# A minibinder at a helical surface of dTTP/UTP pyrophosphatase

Target, dTTP/UTP pyrophosphatase from Cereibacter sphaeroides: MTLILGSASPRRRELLAQLGVTPDAILPPDIDEEPRRGELPRPYCARLAAEKAAAVAAGPEDVVLCADTTVALGRRILGKPADAGEAARFLVALGGRRHEVITAVAVRRGDRLWQREVVSQVKMKRLSDLELNAYLASGEWEGKAGGYAIQGLASAFIPWISGSFTGIVGLPLAETATLLAAAGVPLYRAAA

Starting binder: RESEFSRAYVERMLRQLRAELRAYRRQGGDGSERRIRIVEQLLRIWEEVLEEVKEEEEEEEEQ

Predicted starting complex, target first:
């Protein structure tokens, strides 16, 4: 039995390592991540995770783990910013408000698919000019949904969360462990 | 989505950063080179934002 991680995210690999799990392969799928017209953030996130899992090339006994993390301000999906200017626009929009971080997890083995969606709320304080500019210069916004990573400098801007901390980071470990166990992946033990 | 920054806001940010850059260049000493590099990076970011805001304004004015 082979475990394939269908994600290029270093954060997801690091989170799996906390379960004592090292994937046998890392095969990020290449799918169309454009939201459908009028698509709401939670269905969007769930759809992408499932589509990623379906797109990974795997044998019938291989276990595929994929995830998608979506930052939502109401109905607005804040994807990965194209540049620092877009990151700045996202951070100003998030400042002084609560937003949702949605992570959908999909585990596939043969014709079987296990899924979970985990929604967390994050309050971001209003950022001063100094704080915004410090964050932009840090580069921590690069490649991150919503233009920020909670692990790092942005923690100074987040006084409150509700939900799954690991879900906000990118892979909700409680739910992921349940799905991997259901798919037959050994956790917490030495492999036979 | 559009208009998250007014042109006035972006221009004020640039004025602040330019003033900071001049001050760091006058000070010299330990850490000035690093501070200068950071401010120069930020100036590039906000100059690009200013161009985007100007383009948005031109598109809105075209009827």
């Amino acid at each position: 039995m082979t475990l394939i991680l269908g994600s290029a995210s270093p954060r997801r690999r690091e989170l799996l390592a906390q379960l004592g799990v090292t994937p046998d392969a890392i095969l990020p799928p290449d799918i169309d991540e454009e939201p459908r017209r009028g698509e709401l953030p939670r269905p969007y996130c769930a759809r992408l995770a499932a589509e990623k899992a379906a797109a990974v090339a795997a044998g019938p006994e291989d276990v595929v783990l994929c995830a998608d993390t979506t930052v939502a301000l109401g109905r607005r999906i804040l994807g990965k910013p194209a540049d620092a200017g877009e990151a700045a626009r996202f951070l100003v929009a998030l400042g002084g408000r609560r937003h949702e971080v949605i992570t959908a997890v999909a585990v596939r083995r043969g014709d079987r698919l296990w899924q979970r969606e985990v929604v967390s709320q994050v309050k971001m304080k209003r950022l001063s000019d100094l704080e915004l500019n410090a964050y932009l210069a840090s580069g921590e916004w690069e490649g991150k949904a919503g233009g920020y990573a909670i692990q790092g400098l942005a923690s100074a801007f987040i006084p409150w969360i509700s939900g799954s901390f690991t879900g906000i980071v990118g892979l909700p470990l409680a739910e992921t462990a349940t799905l991997l166990a259901a798919a037959g992946v050994p956790l917490y033990r030495a492999a036979a | 989505r559009e208009s998250e920054f007014s042109r006035a806001y972006v221009e004020r940010m640039l004025r602040q950063l330019r003033a900071e850059l001049r001050a760091y260049r006058r000070q010299g000493g330990d850490g000035s080179e690093r501070r200068i590099r950071i401010v120069e990076q930020l100036l590039r970011i906000w100059e690009e934002v200013l161009e985007e805001v100007k383009e948005e304004e031109e598109e809105e004015e075209e009827q």

The site spanned two helical stretches of the target, Ala84 to Ala93 and Asp129 to Ala137. Several alanines, Val92, Leu132 and Leu136 offered a nonpolar surface, accompanied by polar Asn133 and charged Asp83, Arg89 and Asp129. The 63-residue binder met it with an N-terminal loop and two helices.

All structures and binding effects here were predicted by a model, and experiments might show otherwise. Each step changed the best binder so far, called the working design, and was compared with it.

## 1. Positions 9, 20 and 39

Tyrosine 9, in the first helix and hydrogen-bonded to target Asp129, became arginine. Away from the interface, glutamate 20 went to aspartate and valine 39 to isoleucine.

Predicted affinity decreased. Arg9 made a salt bridge with target Asp129 and a hydrogen bond to the Leu127 backbone, but lost contacts with target Arg76, Ala88 and Ala137 may have outweighed these.

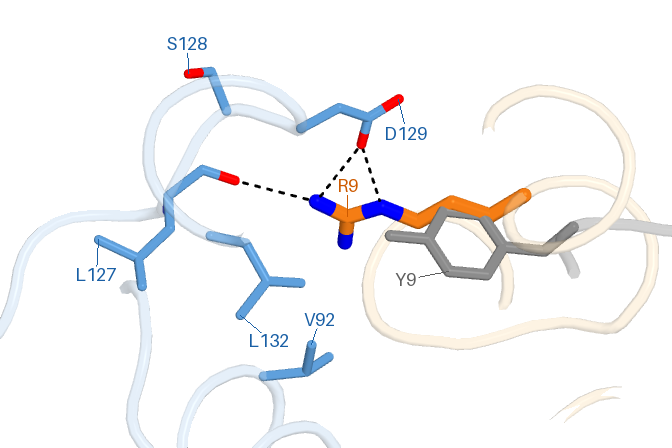
Tyrosine 9 to arginine near target Leu127 and Asp129, with the old side chain gray, the new one orange and target residues blue. These views use one predicted model apiece and draw its polar contacts as dashes; the text goes by what most predictions agree on, which may be fewer bonds.

## 2. Positions 5, 16 and 45

Phenylalanine 5, in the loop against target Ala88, Arg89 and Val92, became methionine. Glutamine 16, grazing target Asp129, became tyrosine, and isoleucine 45, in the second helix against target Ala84 and Leu136, became phenylalanine.

The variant scored far below the working design. Met5 and Phe45 kept the old partners and Tyr16 leaned on Asp129. Other contacts came and went, including two lost salt bridges, without clearly explaining so large a fall.

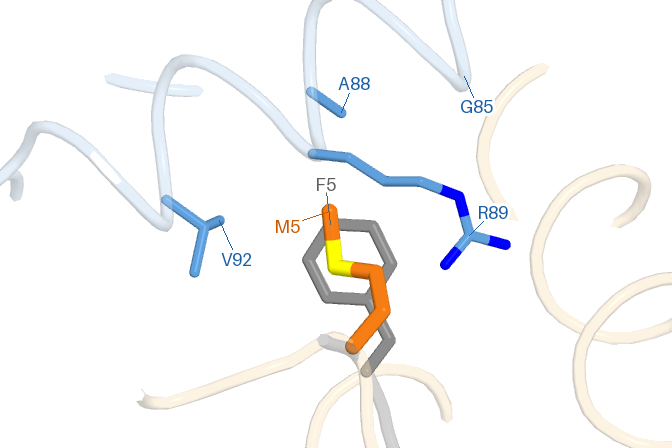
Phenylalanine 5 to methionine, with target Ala88, Arg89 and Val92.

## 3. Positions 4, 5 and 41

Glutamate 4, which paired with target Arg76 and touched Arg89, became proline, and its neighbor phenylalanine 5 became isoleucine. Glutamine 41, resting on target Ala137, became alanine.

Predicted affinity hardly moved, and the starting design stayed. Pro4 settled on target Val92 and Ala93, while Ile5 lost Ala88 and Ala41 lost Ala137, so gains and losses may have cancelled.

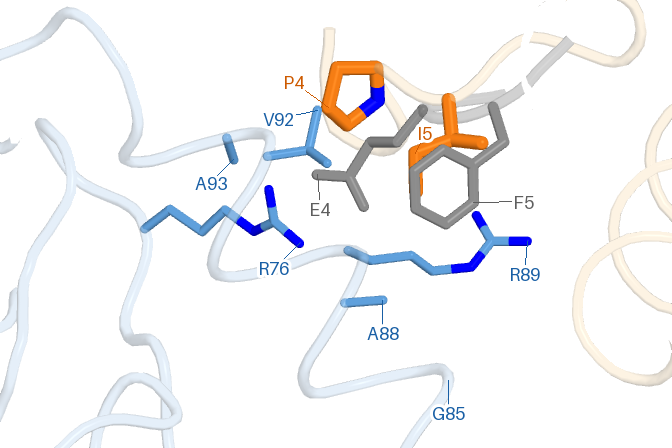
Glutamate 4 to proline and phenylalanine 5 to isoleucine, with target Arg76, Arg89, Val92 and Ala93.

## 4. Positions 11, 41 and 52

This step changed glutamate 11, outside the interface, to arginine; glutamine 41, on target Ala137, to phenylalanine; and glutamate 52, paired with target Arg89 but near the like-charged Asp83, to methionine.

Predicted affinity decreased sharply, and the binder could not be placed reliably, leaving the cause unresolved.

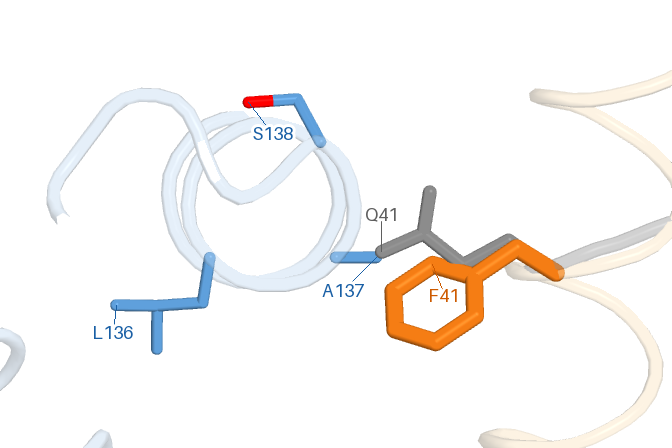
Glutamine 41 to phenylalanine, binders superimposed, with target Leu136 and Ala137.

## 5. Positions 4, 9, 52 and 56

Glutamate 4, paired with target Arg76, became lysine, and tyrosine 9, bonded to target Asp129, became histidine. Glutamates 52 and 56, both paired with target Arg89, became tryptophans.

The result scored far below the working design, with no dependable binding geometry. Removing three acidic partners of target arginines was a plausible cause.

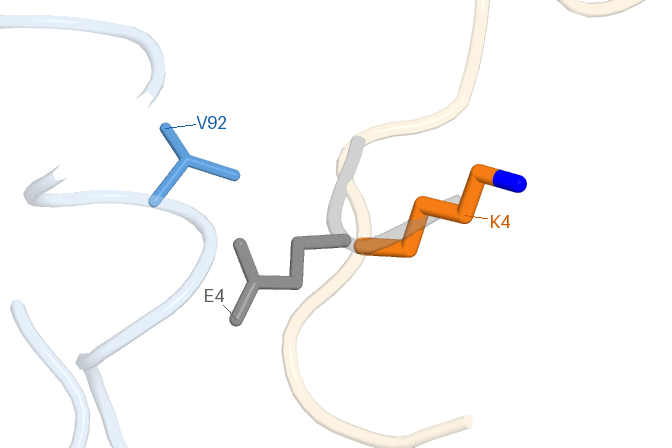
Glutamate 4 to lysine, binders superimposed, with target Val92.

## 6. Positions 9, 16, 42 and 56

Beside target Asp129, tyrosine 9 went to arginine and glutamine 16 to aspartate. Leucine 42, against target Asn133 and Ala137, went to lysine, and glutamate 56, paired with target Arg89, to aspartate.

A large decrease in predicted affinity followed, and the binder's placement became uncertain. Putting a charge where leucine had packed may have contributed.

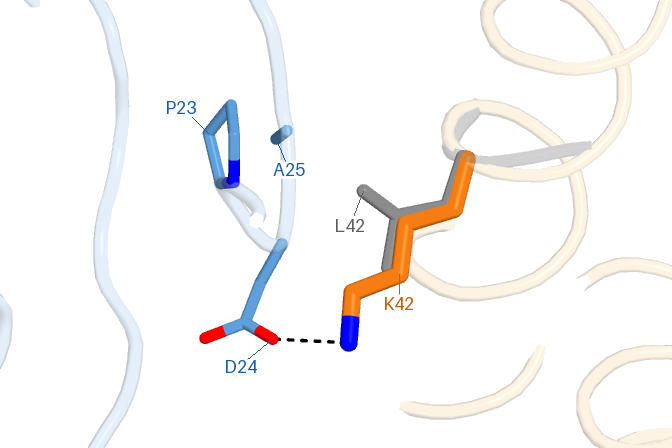
Leucine 42 to lysine, binders superimposed, with target Pro23, Asp24 and Ala25.

## 7. Positions 4, 16 and 49

Glutamate 4, the partner of target Arg76, became proline. Glutamine 16, grazing target Asp129, became glutamate, and valine 49, just reaching target Gly85 and Arg89, became glutamine.

This variant scored far below the working design and had no trustworthy pose. Since step 3 had tolerated Pro4, suspicion fell on the other changes, perhaps on repulsion between Glu16 and target Asp129.

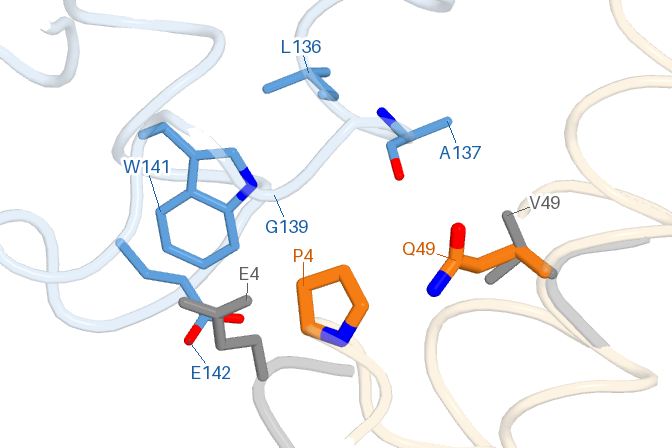
Glutamate 4 to proline and valine 49 to glutamine, binders superimposed, with target Leu136, Ala137 and Trp141.

## 8. Positions 5, 41 and 45

The changes were phenylalanine 5 to tryptophan, at target Ala88, Arg89 and Val92; glutamine 41 to methionine, at target Ala137; and isoleucine 45 to threonine, at target Ala84 and Leu136.

Predicted affinity decreased steeply, and no reliable complex emerged. Extra bulk in the loop or a hydroxyl against nonpolar surface could have been responsible.

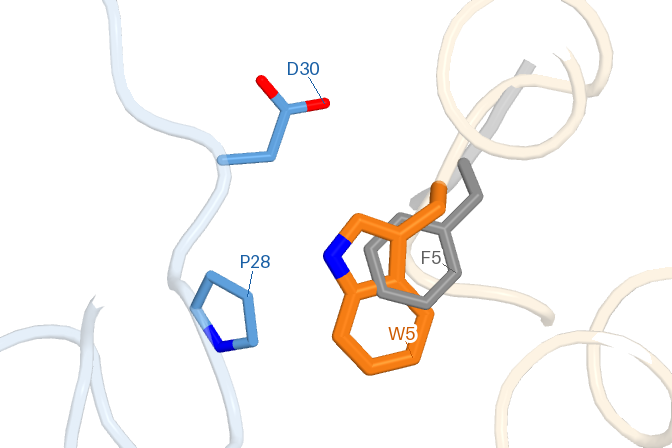
Phenylalanine 5 to tryptophan, binders superimposed, with target Pro28 and Asp30.

## 9. Positions 4, 5 and 34

Glutamate 4, paired with target Arg76, again became proline, and phenylalanine 5, on target Ala88, Arg89 and Val92, became isoleucine. Arginine 34, without a steady target partner, became lysine.

The variant scored above the working design and replaced it. Pro4 lay against target Ala93, and Ile5 against Arg89 and Val92. Proline may have stiffened the loop while supplying nonpolar contact. Step 3 had the same loop, so keeping Gln41 or adding Lys34 presumably made the difference.

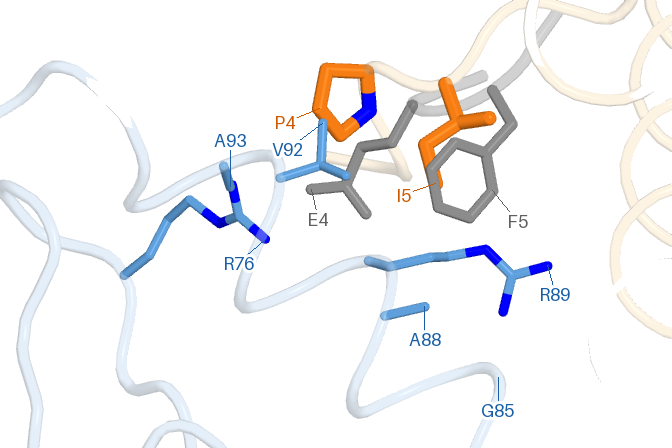
Glutamate 4 to proline and phenylalanine 5 to isoleucine, with target Arg89, Val92 and Ala93.

## 10. Positions 41, 45 and 49

Glutamine 41, isoleucine 45 and valine 49 all went to tryptophan. On successive turns of the second helix, they had faced a strip of target running from Ala137 past Ala84 to Arg89.

Predicted affinity decreased greatly, with no credible pose. Three large rings probably could not fit between closely packed helices.

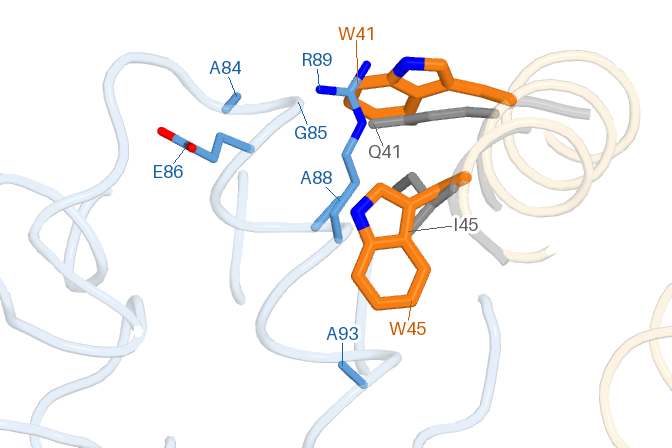
Glutamine 41 and isoleucine 45 to tryptophan, binders superimposed, with target Ala84, Ala88 and Arg89.

## 11. Positions 9, 30, 51 and 52

Tyrosine 9, now only brushing target Val92, Asp129 and Leu132, became methionine. Glutamate 52, near target Asp83 and paired with Arg89, became lysine. Outside the interface, aspartate 30 became proline and glutamate 51 alanine.

The variant scored about level with the working design and was not kept. Lys52 traded the Arg89 salt bridge for one with Asp83 and Met9 made only light contact, while Gln41 left target Ala137, possibly offsetting any gain.

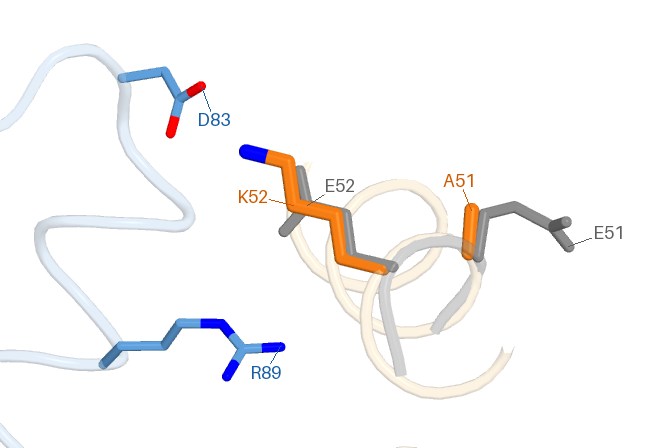
Glutamate 52 to lysine and glutamate 51 to alanine, with target Asp83 and Arg89.

## 12. Positions 5, 9 and 41

Isoleucine 5, on target Arg89 and Val92, returned to phenylalanine. The lightly engaged tyrosine 9 also became phenylalanine, and glutamine 41, on target Ala137, became lysine.

Predicted affinity was essentially unchanged, and the working design stood. Phe5 regained target Ala88, Phe9 remained peripheral, and Lys41 hydrogen-bonded to the Ala137 backbone. Position 5 seemed to accept either hydrophobic residue.

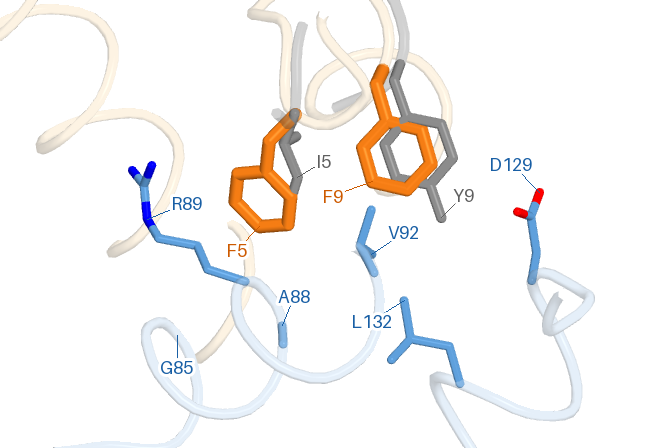
Isoleucine 5 and tyrosine 9 to phenylalanine, with target Ala88, Val92 and Leu132.

## 13. Positions 9, 45 and 49

Tyrosine 9, at the edge of target Val92, went to methionine; isoleucine 45, on target Ala84 and Leu136, to valine; and valine 49, skimming target Gly85 and Arg89, to glutamate.

The result scored about the same and was set aside. Glu49 met Gly85 and formed a salt bridge with Arg89, but Val45 and Trp46 both lacked the earlier packing on target Leu136, which may have cancelled the benefit.

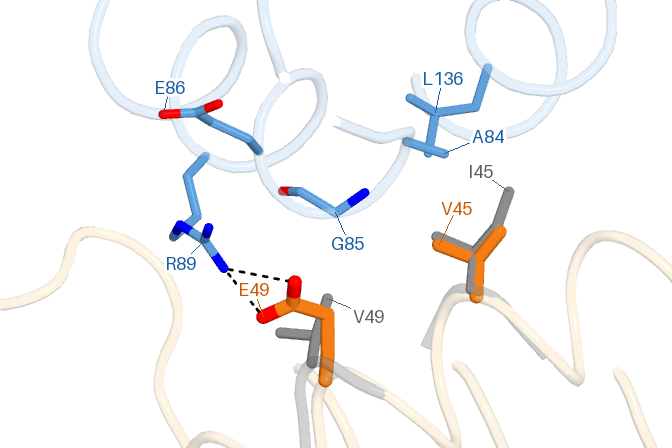
Isoleucine 45 to valine and valine 49 to glutamate, with target Ala84, Arg89 and Leu136.

## 14. Positions 9, 27, 49 and 52

Tyrosine 9, near target Val92, and glutamine 27, off the interface, became methionines. Valine 49, skimming target Arg89, became glutamate, and glutamate 52, paired with that arginine, became lysine.

Predicted affinity increased slightly, and all four changes were carried forward. Met9 rested on target Val92, Glu49 paired with target Arg89, and Lys52 with target Asp83. Matching both charges while retaining Ile45 may have distinguished this step from steps 11 and 13.

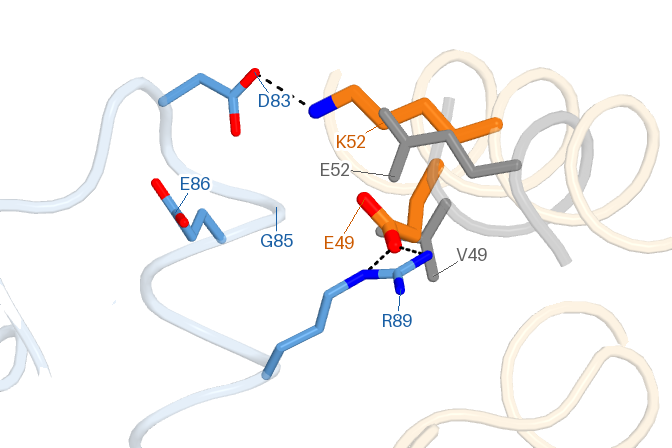
Valine 49 to glutamate and glutamate 52 to lysine, with target Asp83, Gly85 and Arg89.

## 15. Positions 5, 42 and 45

Isoleucine 5, now on target Ala88, Arg89 and Val92, became glutamine. Leucine 42, on target Asn133 and Ala137, became asparagine, and isoleucine 45, on target Ala84 and Leu136, became leucine.

The variant scored far below the working design, its position on the target uncertain. Replacing two hydrophobic contacts with amides, which are costly to remove from water, was a likely reason.

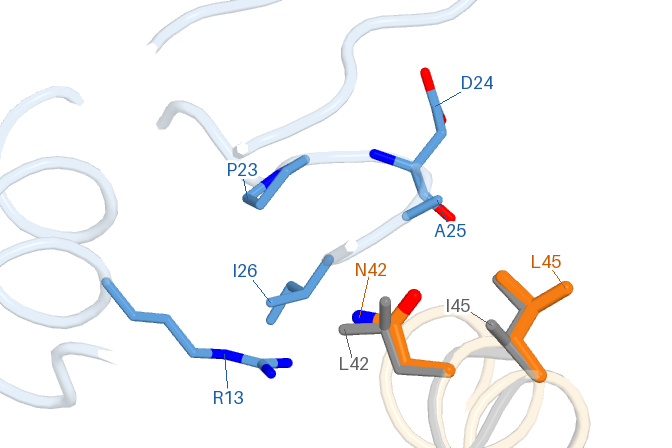
Leucine 42 to asparagine and isoleucine 45 to leucine, binders superimposed, with target Arg13, Pro23 and Ile26.

## 16. Positions 2, 52 and 62

Lysine 52, paired with target Asp83, returned to glutamate. Glutamate 2 went to arginine and glutamate 62 to alanine; neither had a steady target contact.

Scoring slightly above its parent, this became the working design. Glu52 only brushed target Arg89, Glu56 lost its bridge to it, and Glu49 gained packing against it. Arg2 and Ala62 stayed free, and the contacts did not explain the gain.

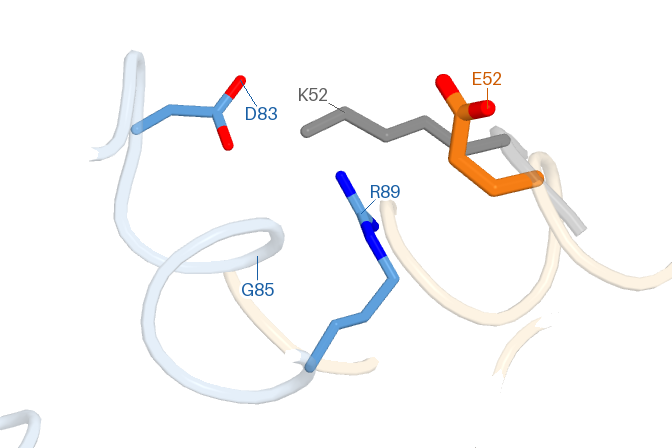
Lysine 52 to glutamate, with target Asp83 and Arg89.

## 17. Positions 4, 12 and 49

Proline 4, on target Arg89, Val92 and Ala93, became tryptophan, as did glutamate 49, paired with Arg89. Arginine 12, salt-bridged to target Asp129, became lysine.

Predicted affinity decreased by a wide margin, and the complex could not be modelled with confidence. Added bulk and the loss of an acid beside Arg89 were both possible causes.

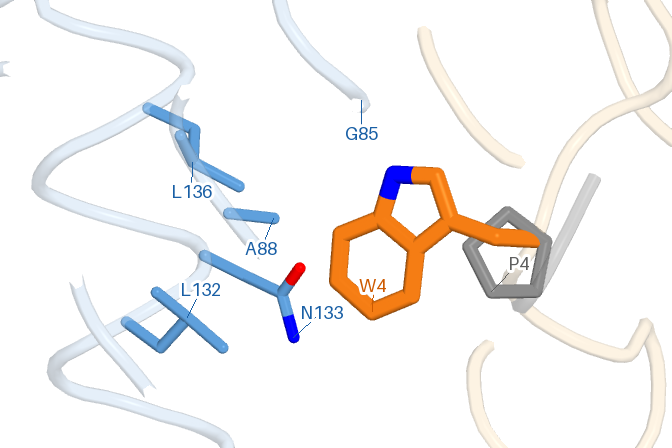
Proline 4 to tryptophan, binders superimposed, with target Ala88, Leu132 and Leu136.

## 18. Positions 9, 13 and 46

Methionine 9, on target Val92, became glutamate, and methionine 13, on target Asp129, phenylalanine. Tryptophan 46, which lay against target Ala88, Leu132 and Leu136 and hydrogen-bonded to Asn133, became methionine.

The binder scored far below the working design and moved to another surface. Glu9 paired with target Arg37, Phe13 met target Arg36, Gly38 and Glu39, and Met46 met target Glu39, Leu40 and Pro43. The move suggested that Trp46 had been an anchor, although it was not changed alone.

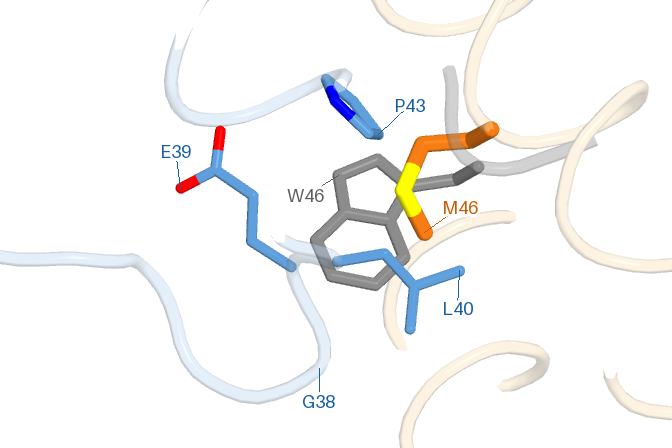
Tryptophan 46 to methionine, with target Glu39, Leu40 and Pro43.

## 19. Positions 13, 20 and 52

Methionine 13, on target Asp129, went to isoleucine; glutamate 20, off the interface, to aspartate; and glutamate 52, brushing target Arg89, to lysine.

Predicted affinity increased slightly, and the changes were kept. Ile13 stayed on Asp129, Lys52 paired with target Asp83, and Glu56 recovered its bridge to Arg89, though Met9 and Gln16 lost contacts and Glu48 neared the like-charged Asp83. The salt bridges may have helped, but the reverse change at position 52 had also accompanied a slight gain.

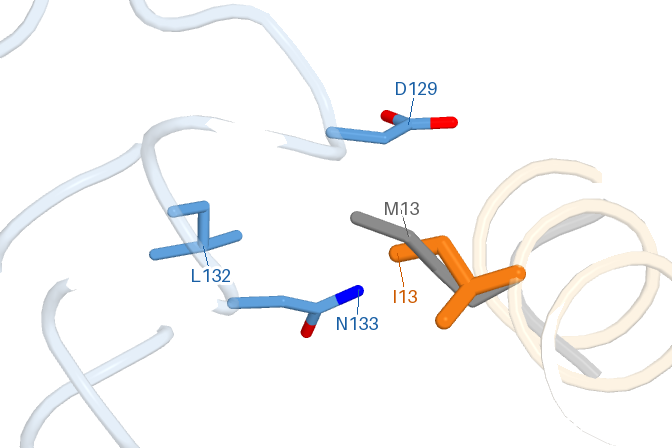
Methionine 13 to isoleucine, with target Asp129, Leu132 and Asn133.

## What the target favored

The best design overall came from step 19: RRSPISRAMVERILRQLRADLRAYRRMGGDGSEKRIRIVEQLLRIWEEELEKVKEEEEEEEAQ

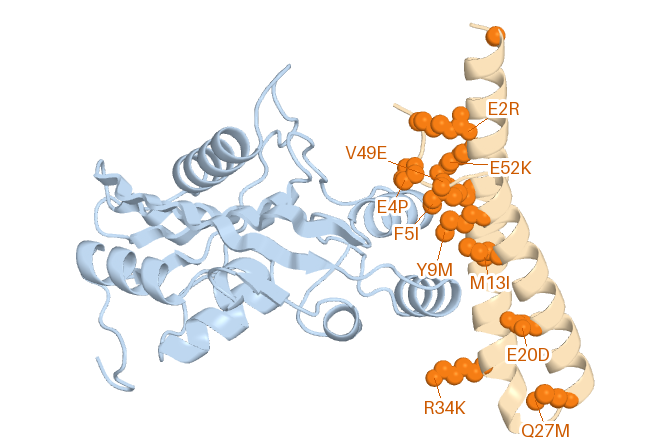
The final complex, with the target pale blue, the binder pale orange and side chains that differ from the start as orange spheres.

Its predicted affinity was far above that of the start. It carried Pro4, Ile5, Ile13, Glu49 and Lys52 at the interface, along with Arg2, Met9, Asp20, Met27, Lys34 and Ala62. Because changes always came in groups, their individual roles remained inferences.

The predictions favored a nonpolar center on the binder: Trp46 against target Ala88, Leu132 and Leu136, with a hydrogen bond to Asn133, flanked by aliphatic Leu42 and Ile45. In the loop they favored Pro4 followed by isoleucine or phenylalanine, covering target Val92. Around these they favored complementary charges, with Arg12 facing target Asp129 and Glu49 and Glu56 facing target Arg89. Binder position 52 accepted either charge, and position 9 accepted tyrosine, phenylalanine or methionine.

The predictions disfavored combinations that replaced Trp46, put polar side chains at binder positions 5 or 42, placed an acid at 16 beside target Asp129, or crowded large aromatic rings into positions 41, 45 and 49.